# Substitutions in a nanobody against RimM

The target is ribosome maturation factor RimM from Ferroacidibacillus organovorans.

Target sequence: MIAVGLIHGTHGLNGELKVESRTDFPDLRFVPGSRLFLLKKNIQDEGLAIPVVVEAASVYKRGYLLSFVGYRSITAVETWQGGTLKVPESEMPKLPEGEYYIRDLLECHVYDEMDNRIGVVTNVLTPGANDVYEVKADDGKLLLIPAIKECILSVEPDKKRMTIHVMPGLFDES

Starting nanobody, numbered sequentially along the chain: QVQLQESGGGLVQAGGSLRLSCAASGSISSSNLVGWYRQAPGKQREFVAISRRGATSSAGSVKGRFTISRDNAKNTVYLQMNSLEPEDTAVYYCNVNIDKVDYWGQGTQVTVSA

Folding the sequences together gives this model.
Amino acid sequence: MIAVGLIHGTHGLNGELKVESRTDFPDLRFVPGSRLFLLKKNIQDEGLAIPVVVEAASVYKRGYLLSFVGYRSITAVETWQGGTLKVPESEMPKLPEGEYYIRDLLECHVYDEMDNRIGVVTNVLTPGANDVYEVKADDGKLLLIPAIKECILSVEPDKKRMTIHVMPGLFDES
Amino acid sequence: QVQLQESGGGLVQAGGSLRLSCAASGSISSSNLVGWYRQAPGKQREFVAISRRGATSSAGSVKGRFTISRDNAKNTVYLQMNSLEPEDTAVYYCNVNIDKVDYWGQGTQVTVSA
């Protein structure tokens, strides 16, 4: 299961919870009728997750206020503080070709066209023009790889593998 | 809110040089991603050069000719453009990413004549 929200605490007396988004699709996840799973703080067994259905959702400060069908008092939800809202991976939206979830890019092993290992993706920066993948090279240097067609040849998220074209200028130092 | 102001564009003959400057109204640090992008008429905006934490990367079409640099004391990002070609003709935009927010300049026109 994939985390989509972190519960920071309760709000009011009627079962509302303050939720920080952990998803690129909050408008899909934090709407009435959305089916989520709640995993209480410090519970690692996902089989113990509580299935919940969003009853109401609204924007609150830098996050969301959520309430859940059947959980309408602070007493019903107060032990959920610090818990995580999750969804099955099968319920993740399918992305257009060439777009990837950040979690699928992180820790990808990066190779050139000749199958030489370059390093591991450690950060994804999302400026408005194109994403930039930061790679810790095997020699310890920081590399910046623009997510453009010239540079990114393939990404295989299931294998945590990325293949790039090492174009002139890609690894120049200034 | 950070405002970016580009300068240094203009008309130049092929083989010439220009230096673009991008002055930021607020502090930028080495941990902020900075970059230059360009858009030619009828084309999509394309990557030119980026820098973060001392690392740089440039597009293959400008390798060896363009160099991104920065002066954090002046809150300024530079693009040194050498050996200019007519296909470098475009509006050049400065970009700074701070706390996942993109800031863009208004753009400066670079025109390279044959």

All structures and binding outcomes here are predictions, with no experimental measurements behind them.

## CDR2 and the target's strands and loops

The first variant carries A59→G in the binder's CDR2, where the alanine only grazes target M167 and P168. Modelled binding moves upward from the starting design, making this the best design so far. G59 stays just as marginal, while binder Y37 gains a hydrogen bond to target N130 and binder K63 leaves target P168 and G169. The glycine may help indirectly, by letting the binder settle differently.

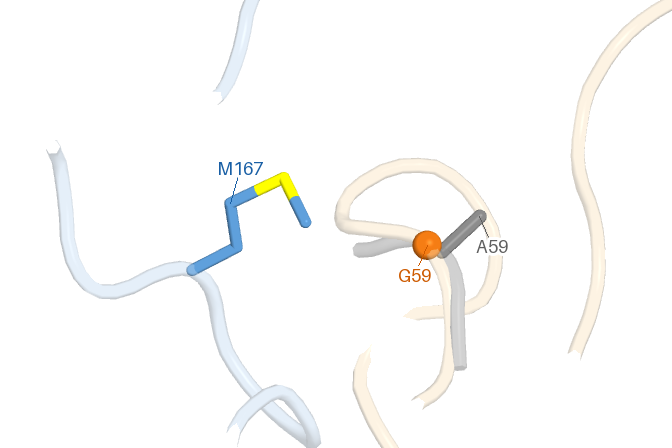
A59→G near target M167, with the old side chain in gray, the new one in orange and target residues in blue. Each close-up shows one of several predicted models, with close polar atoms joined by dashes; only those that persist from model to model count as bonds in the text.

Next, I50→P replaces a binder isoleucine that rests against target strand residues V132 and L144. The binder is expected to show a large loss in affinity relative to the best design so far. No reliable bound arrangement emerges. Proline probably gives up hydrophobic contact and may also distort the backbone.

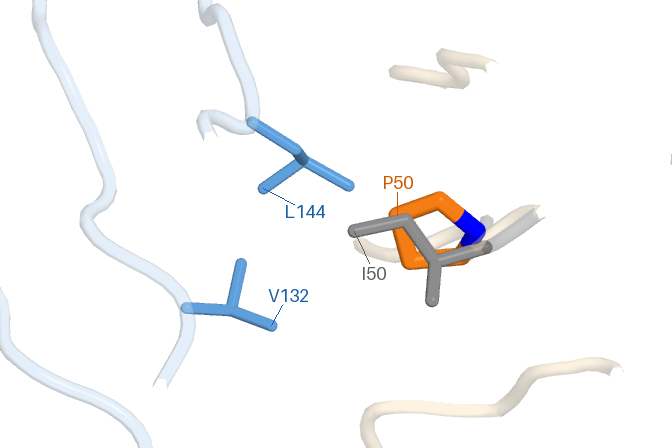
I50→P with target V132 and L144.

I50→F puts an aromatic ring at the same contact with target V132 and L144. Predicted affinity is severely compromised. F50 keeps both partners and adds target P146, while binder R52 loses touch with target L125. The ring may be too bulky to fit without disturbing its neighbours, and I50 stays.

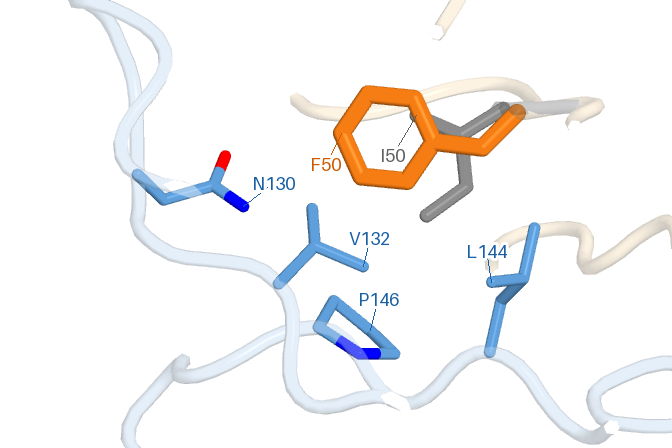
I50→F among target N130, V132, L144 and P146.

A55→L enlarges a CDR2 alanine lying against target L142 and L144. In computed binding, the variant is impaired. The leucine meets the same pair and new contacts appear elsewhere, but packing is lost between binder R52 and target E134, and between binder S57 and target L170. The added volume seems to displace the loop.

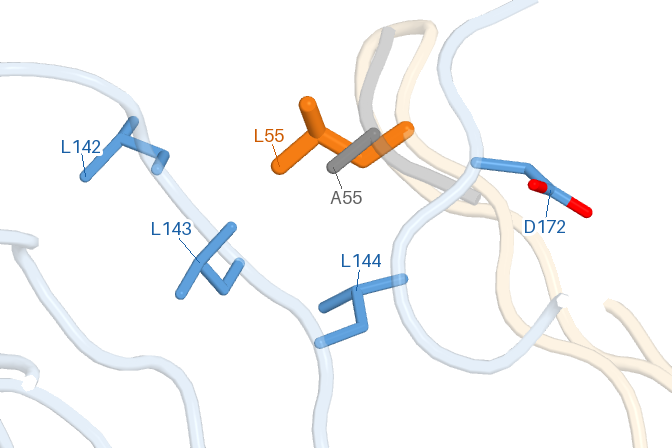
A55→L with target L142, L143, L144 and D172.

I50→R and R52→S come together. Binder I50 covers target V132 and L144, while R52 lies along target L125, E134 and L144 and forms a salt bridge with E134. What happens to predicted binding is that it falls sharply. The binder cannot be placed with confidence. A charge on the hydrophobic patch is a plausible cause, though the two substitutions are not separated.

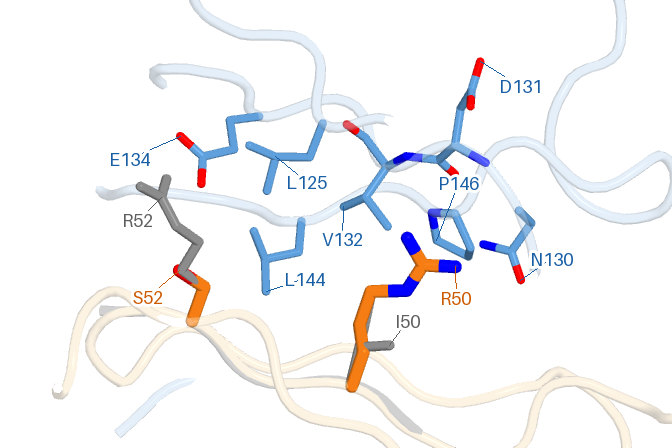
I50→R and R52→S laid onto the earlier design's pose, with target residues including L125, V132, E134 and L144.

The next variant combines S57→A and S58→G. Binder S57 touches target L144 and L170 and hydrogen-bonds to their backbones, while S58 bonds to the backbone of target G169. According to the prediction, the pair makes the binder better at holding the target, and both join G59 in the best design so far. A57 keeps only the L144 contact, and G58 makes a backbone-to-backbone hydrogen bond with target L170. Smaller residues may let the two backbones pair more comfortably, although neither can be credited alone.

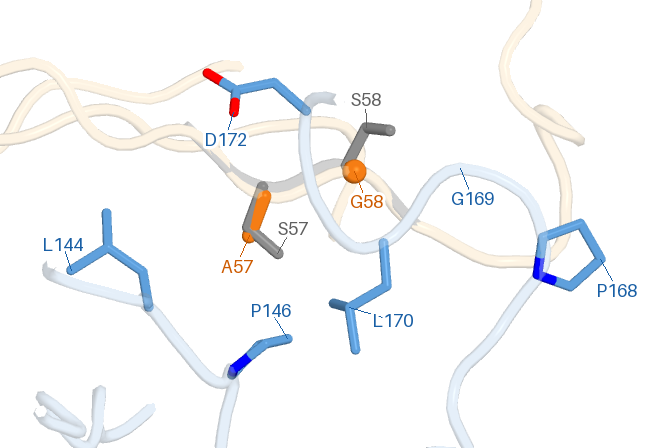
S57→A and S58→G with target L144, P146, P168, G169, L170 and D172.

## Around target E134, L142 and L144

A55→F returns to the binder alanine facing target L142 and L144. Per the model, binding moves far downward from the best design so far. F55 touches the same two leucines, so the contacts do not explain the drop. Together with the leucine variant, it suggests there is little room here, and A55 stays.

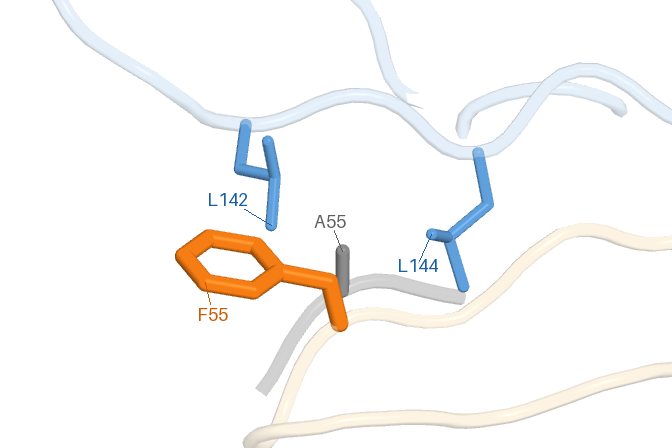
A55→F against target L142 and L144.

I50→K with R52→H changes both the binder's contact with target V132 and L144 and its salt bridge to target E134. The binder is predicted to lose much of its affinity. There is no dependable pose to inspect. As with arginine, burying a charge at position 50 may be costly, but the histidine could also contribute.

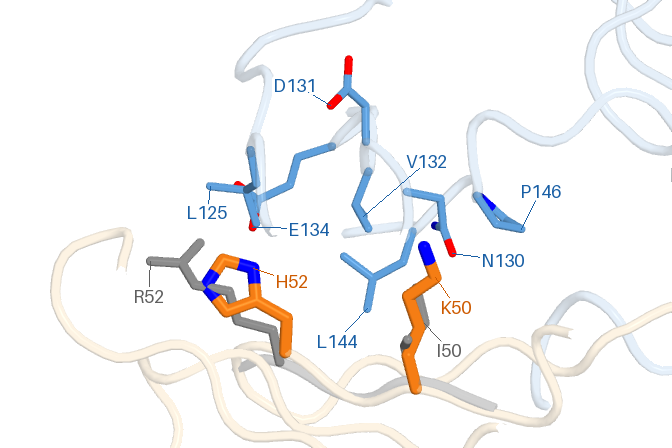
I50→K and R52→H laid onto the earlier design's pose, with target residues including L125, V132, E134 and L144.

R52→L alone replaces the binder arginine that touches target L125 and L144 and pairs with E134. Predicted affinity is essentially unaltered, and the variant is not carried forward. L52 lies against E134 and L144 without reaching L125, and binder R53 takes over the salt bridge. That handover probably compensates for the missing arginine.

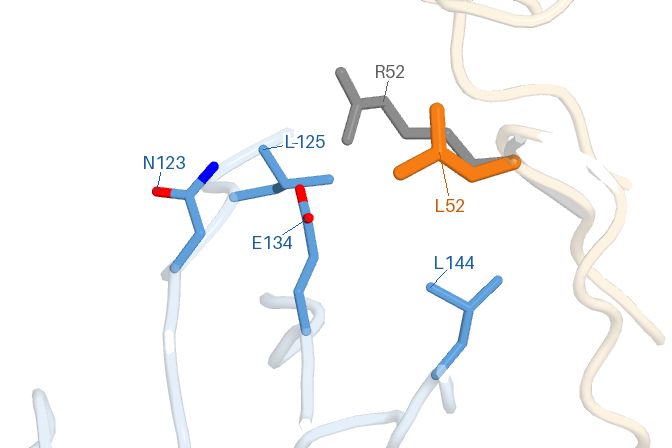
R52→L with target N123, L125, E134 and L144.

R53→K swaps the binder arginine resting on target L142 for another positive residue. Binding-wise, the modelled variant is about unchanged, so R53 remains. The lysine also rests on L142, suggesting that either long side chain can supply this contact.

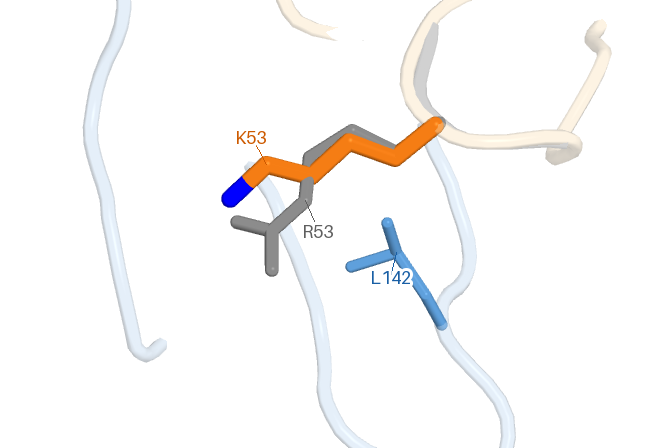
R53→K beside target L142.

## CDR2, CDR3 and the target loop around P127

A57→F is paired with D102→V in CDR3. Binder A57 touches target L144, while D102 touches target P127 and hydrogen-bonds to the backbone of G128. Computed binding goes down steeply. F57 spreads across target L144, P146, C151, M167 and L170, and V102 keeps P127 but loses the hydrogen bond. Binder N95 gains a bond to the P127 backbone, yet framework residues Y37 and F47 lose target N130 and I148, respectively. The ring may wedge the framework away, though the valine's share is unknown.

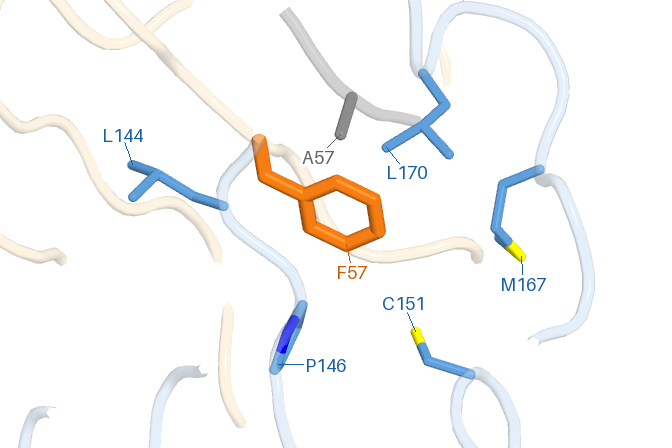
A57→F among target L144, P146, C151, M167 and L170.

R52→L now comes with N97→W. Binder R52 contacts target L125, E134 and L144, and N97 in CDR3 touches only target P127. The prediction has this binder holding the target better, and both substitutions enter the best design so far. W97 extends over target L125, T126 and P127, while binder R53 again takes up the E134 salt bridge. Since R52→L alone makes little difference on the same background, the gain probably comes from the broad tryptophan ring, which also covers the L125 contact that L52 gives up.

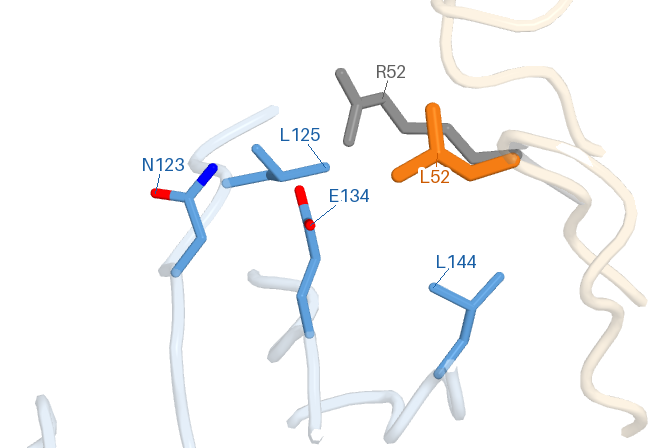
R52→L, from the paired variant, with target N123, L125, E134 and L144.

D102→L replaces the binder aspartate that meets target P127 and bonds to the G128 backbone. The binder is expected to show roughly the same affinity as the best design so far, which keeps D102. The leucine lies along target P127, G128 and A129 without the hydrogen bond, and binder L33 loses target L125 and V132. These gains and losses may cancel. The tolerance also hints that F57 was the larger problem when paired with V102.

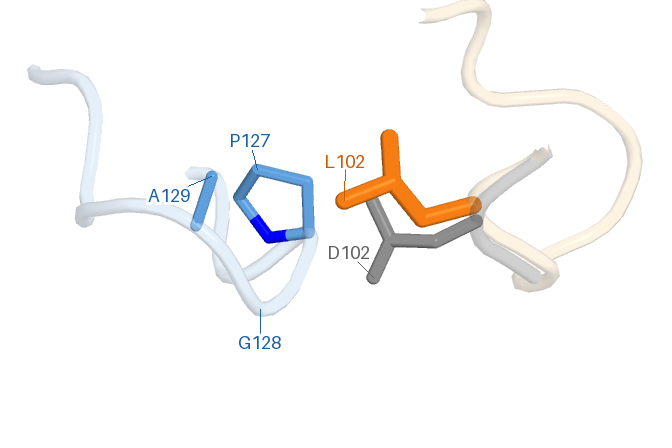
D102→L with target P127, G128 and A129.

G58→L and D102→Q alter two binder residues that hydrogen-bond to the target backbone, at L170 and G128 respectively. Modelled affinity is heavily compromised. No trustworthy complex is obtained, so new contacts cannot be read. Because position 102 accepts leucine, suspicion falls on the loss of glycine, but glutamine is not tested alone.

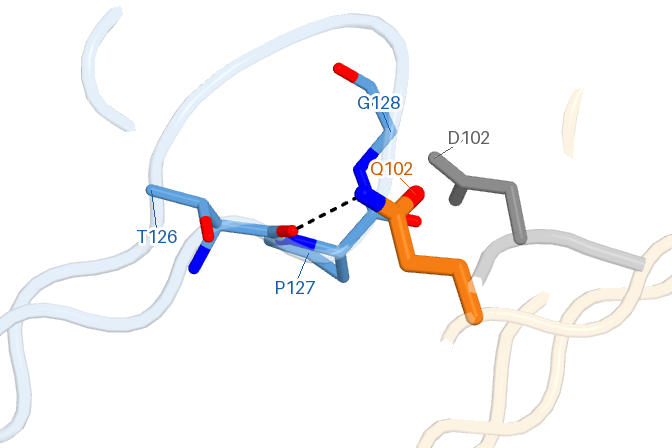
D102→Q with target T126, P127 and G128.

## CDR2 between target L144 and the L170 loop

I50→Y is combined with T56→S. Binder I50 sits on target V132 and L144, whereas T56 only brushes target L144, L170, F171 and D172. What the model shows for binding is a steep fall. The binder's placement is uncertain. Given the phenylalanine result, an oversized ring at position 50 is the likelier cause, though the serine may contribute.

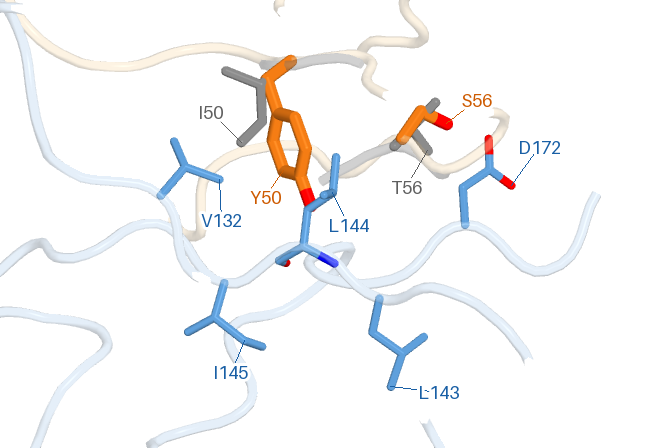
I50→Y and T56→S laid onto the earlier design's pose, with target V132, L143, L144, I145 and D172.

T56→N and G58→W change that same lightly engaged threonine and the binder glycine whose backbone pairs with target L170. According to the prediction, the binder becomes worse at holding the target, and neither substitution is kept. N56 remains peripheral, W58 retains the backbone bond and adds contact with target G169, and binder R45 reaches target A129. These contacts do not account for the decline. The loop may prefer a shape that glycine adopts more easily.

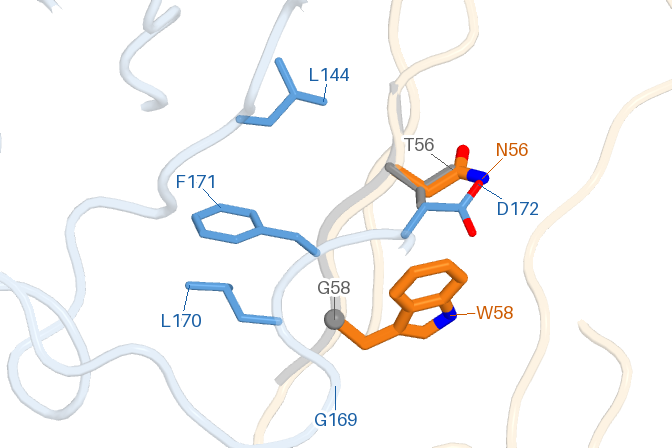
T56→N and G58→W with target L144, G169, L170, F171 and D172.

## The whole interface

The best design overall carries R52→L, S57→A, S58→G, A59→G and N97→W. It is predicted to bind far better than the start, with a confidently modelled interface.

Final sequence: QVQLQESGGGLVQAGGSLRLSCAASGSISSSNLVGWYRQAPGKQREFVAISLRGATAGGGSVKGRFTISRDNAKNTVYLQMNSLEPEDTAVYYCNVWIDKVDYWGQGTQVTVSA

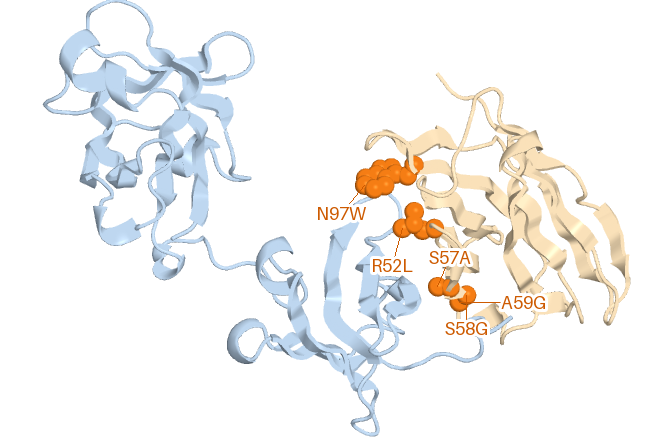
The final complex, with the target in pale blue, the binder in pale orange and side chains that differ from the start as orange spheres.

The predictions favor closely fitted hydrophobic side chains over the target's strands. Binder L33 and I50 share target V132, while I50, L52, A55 and A57 surround target L144. A nearby arginine pairs with target E134, and it can sit at binder position 52 or 53. Small residues are preferred at binder positions 57 to 59, where the backbone meets target L170.

Along the target's loops, the predictions favor a broad aromatic residue at binder position 97 over T126 and P127, with either aspartate or leucine at 102. The binder's framework aromatics complete the surface, with Y37 on target A129 and N130, W104 on A129, and F47 on P146 and I148.

They disfavor proline or aromatic rings at binder position 50 and bulky residues at 55. On the less direct evidence of paired substitutions, positive charge at 50 and large side chains at 57 or 58 are also best avoided, even when the added bulk touches more of the target.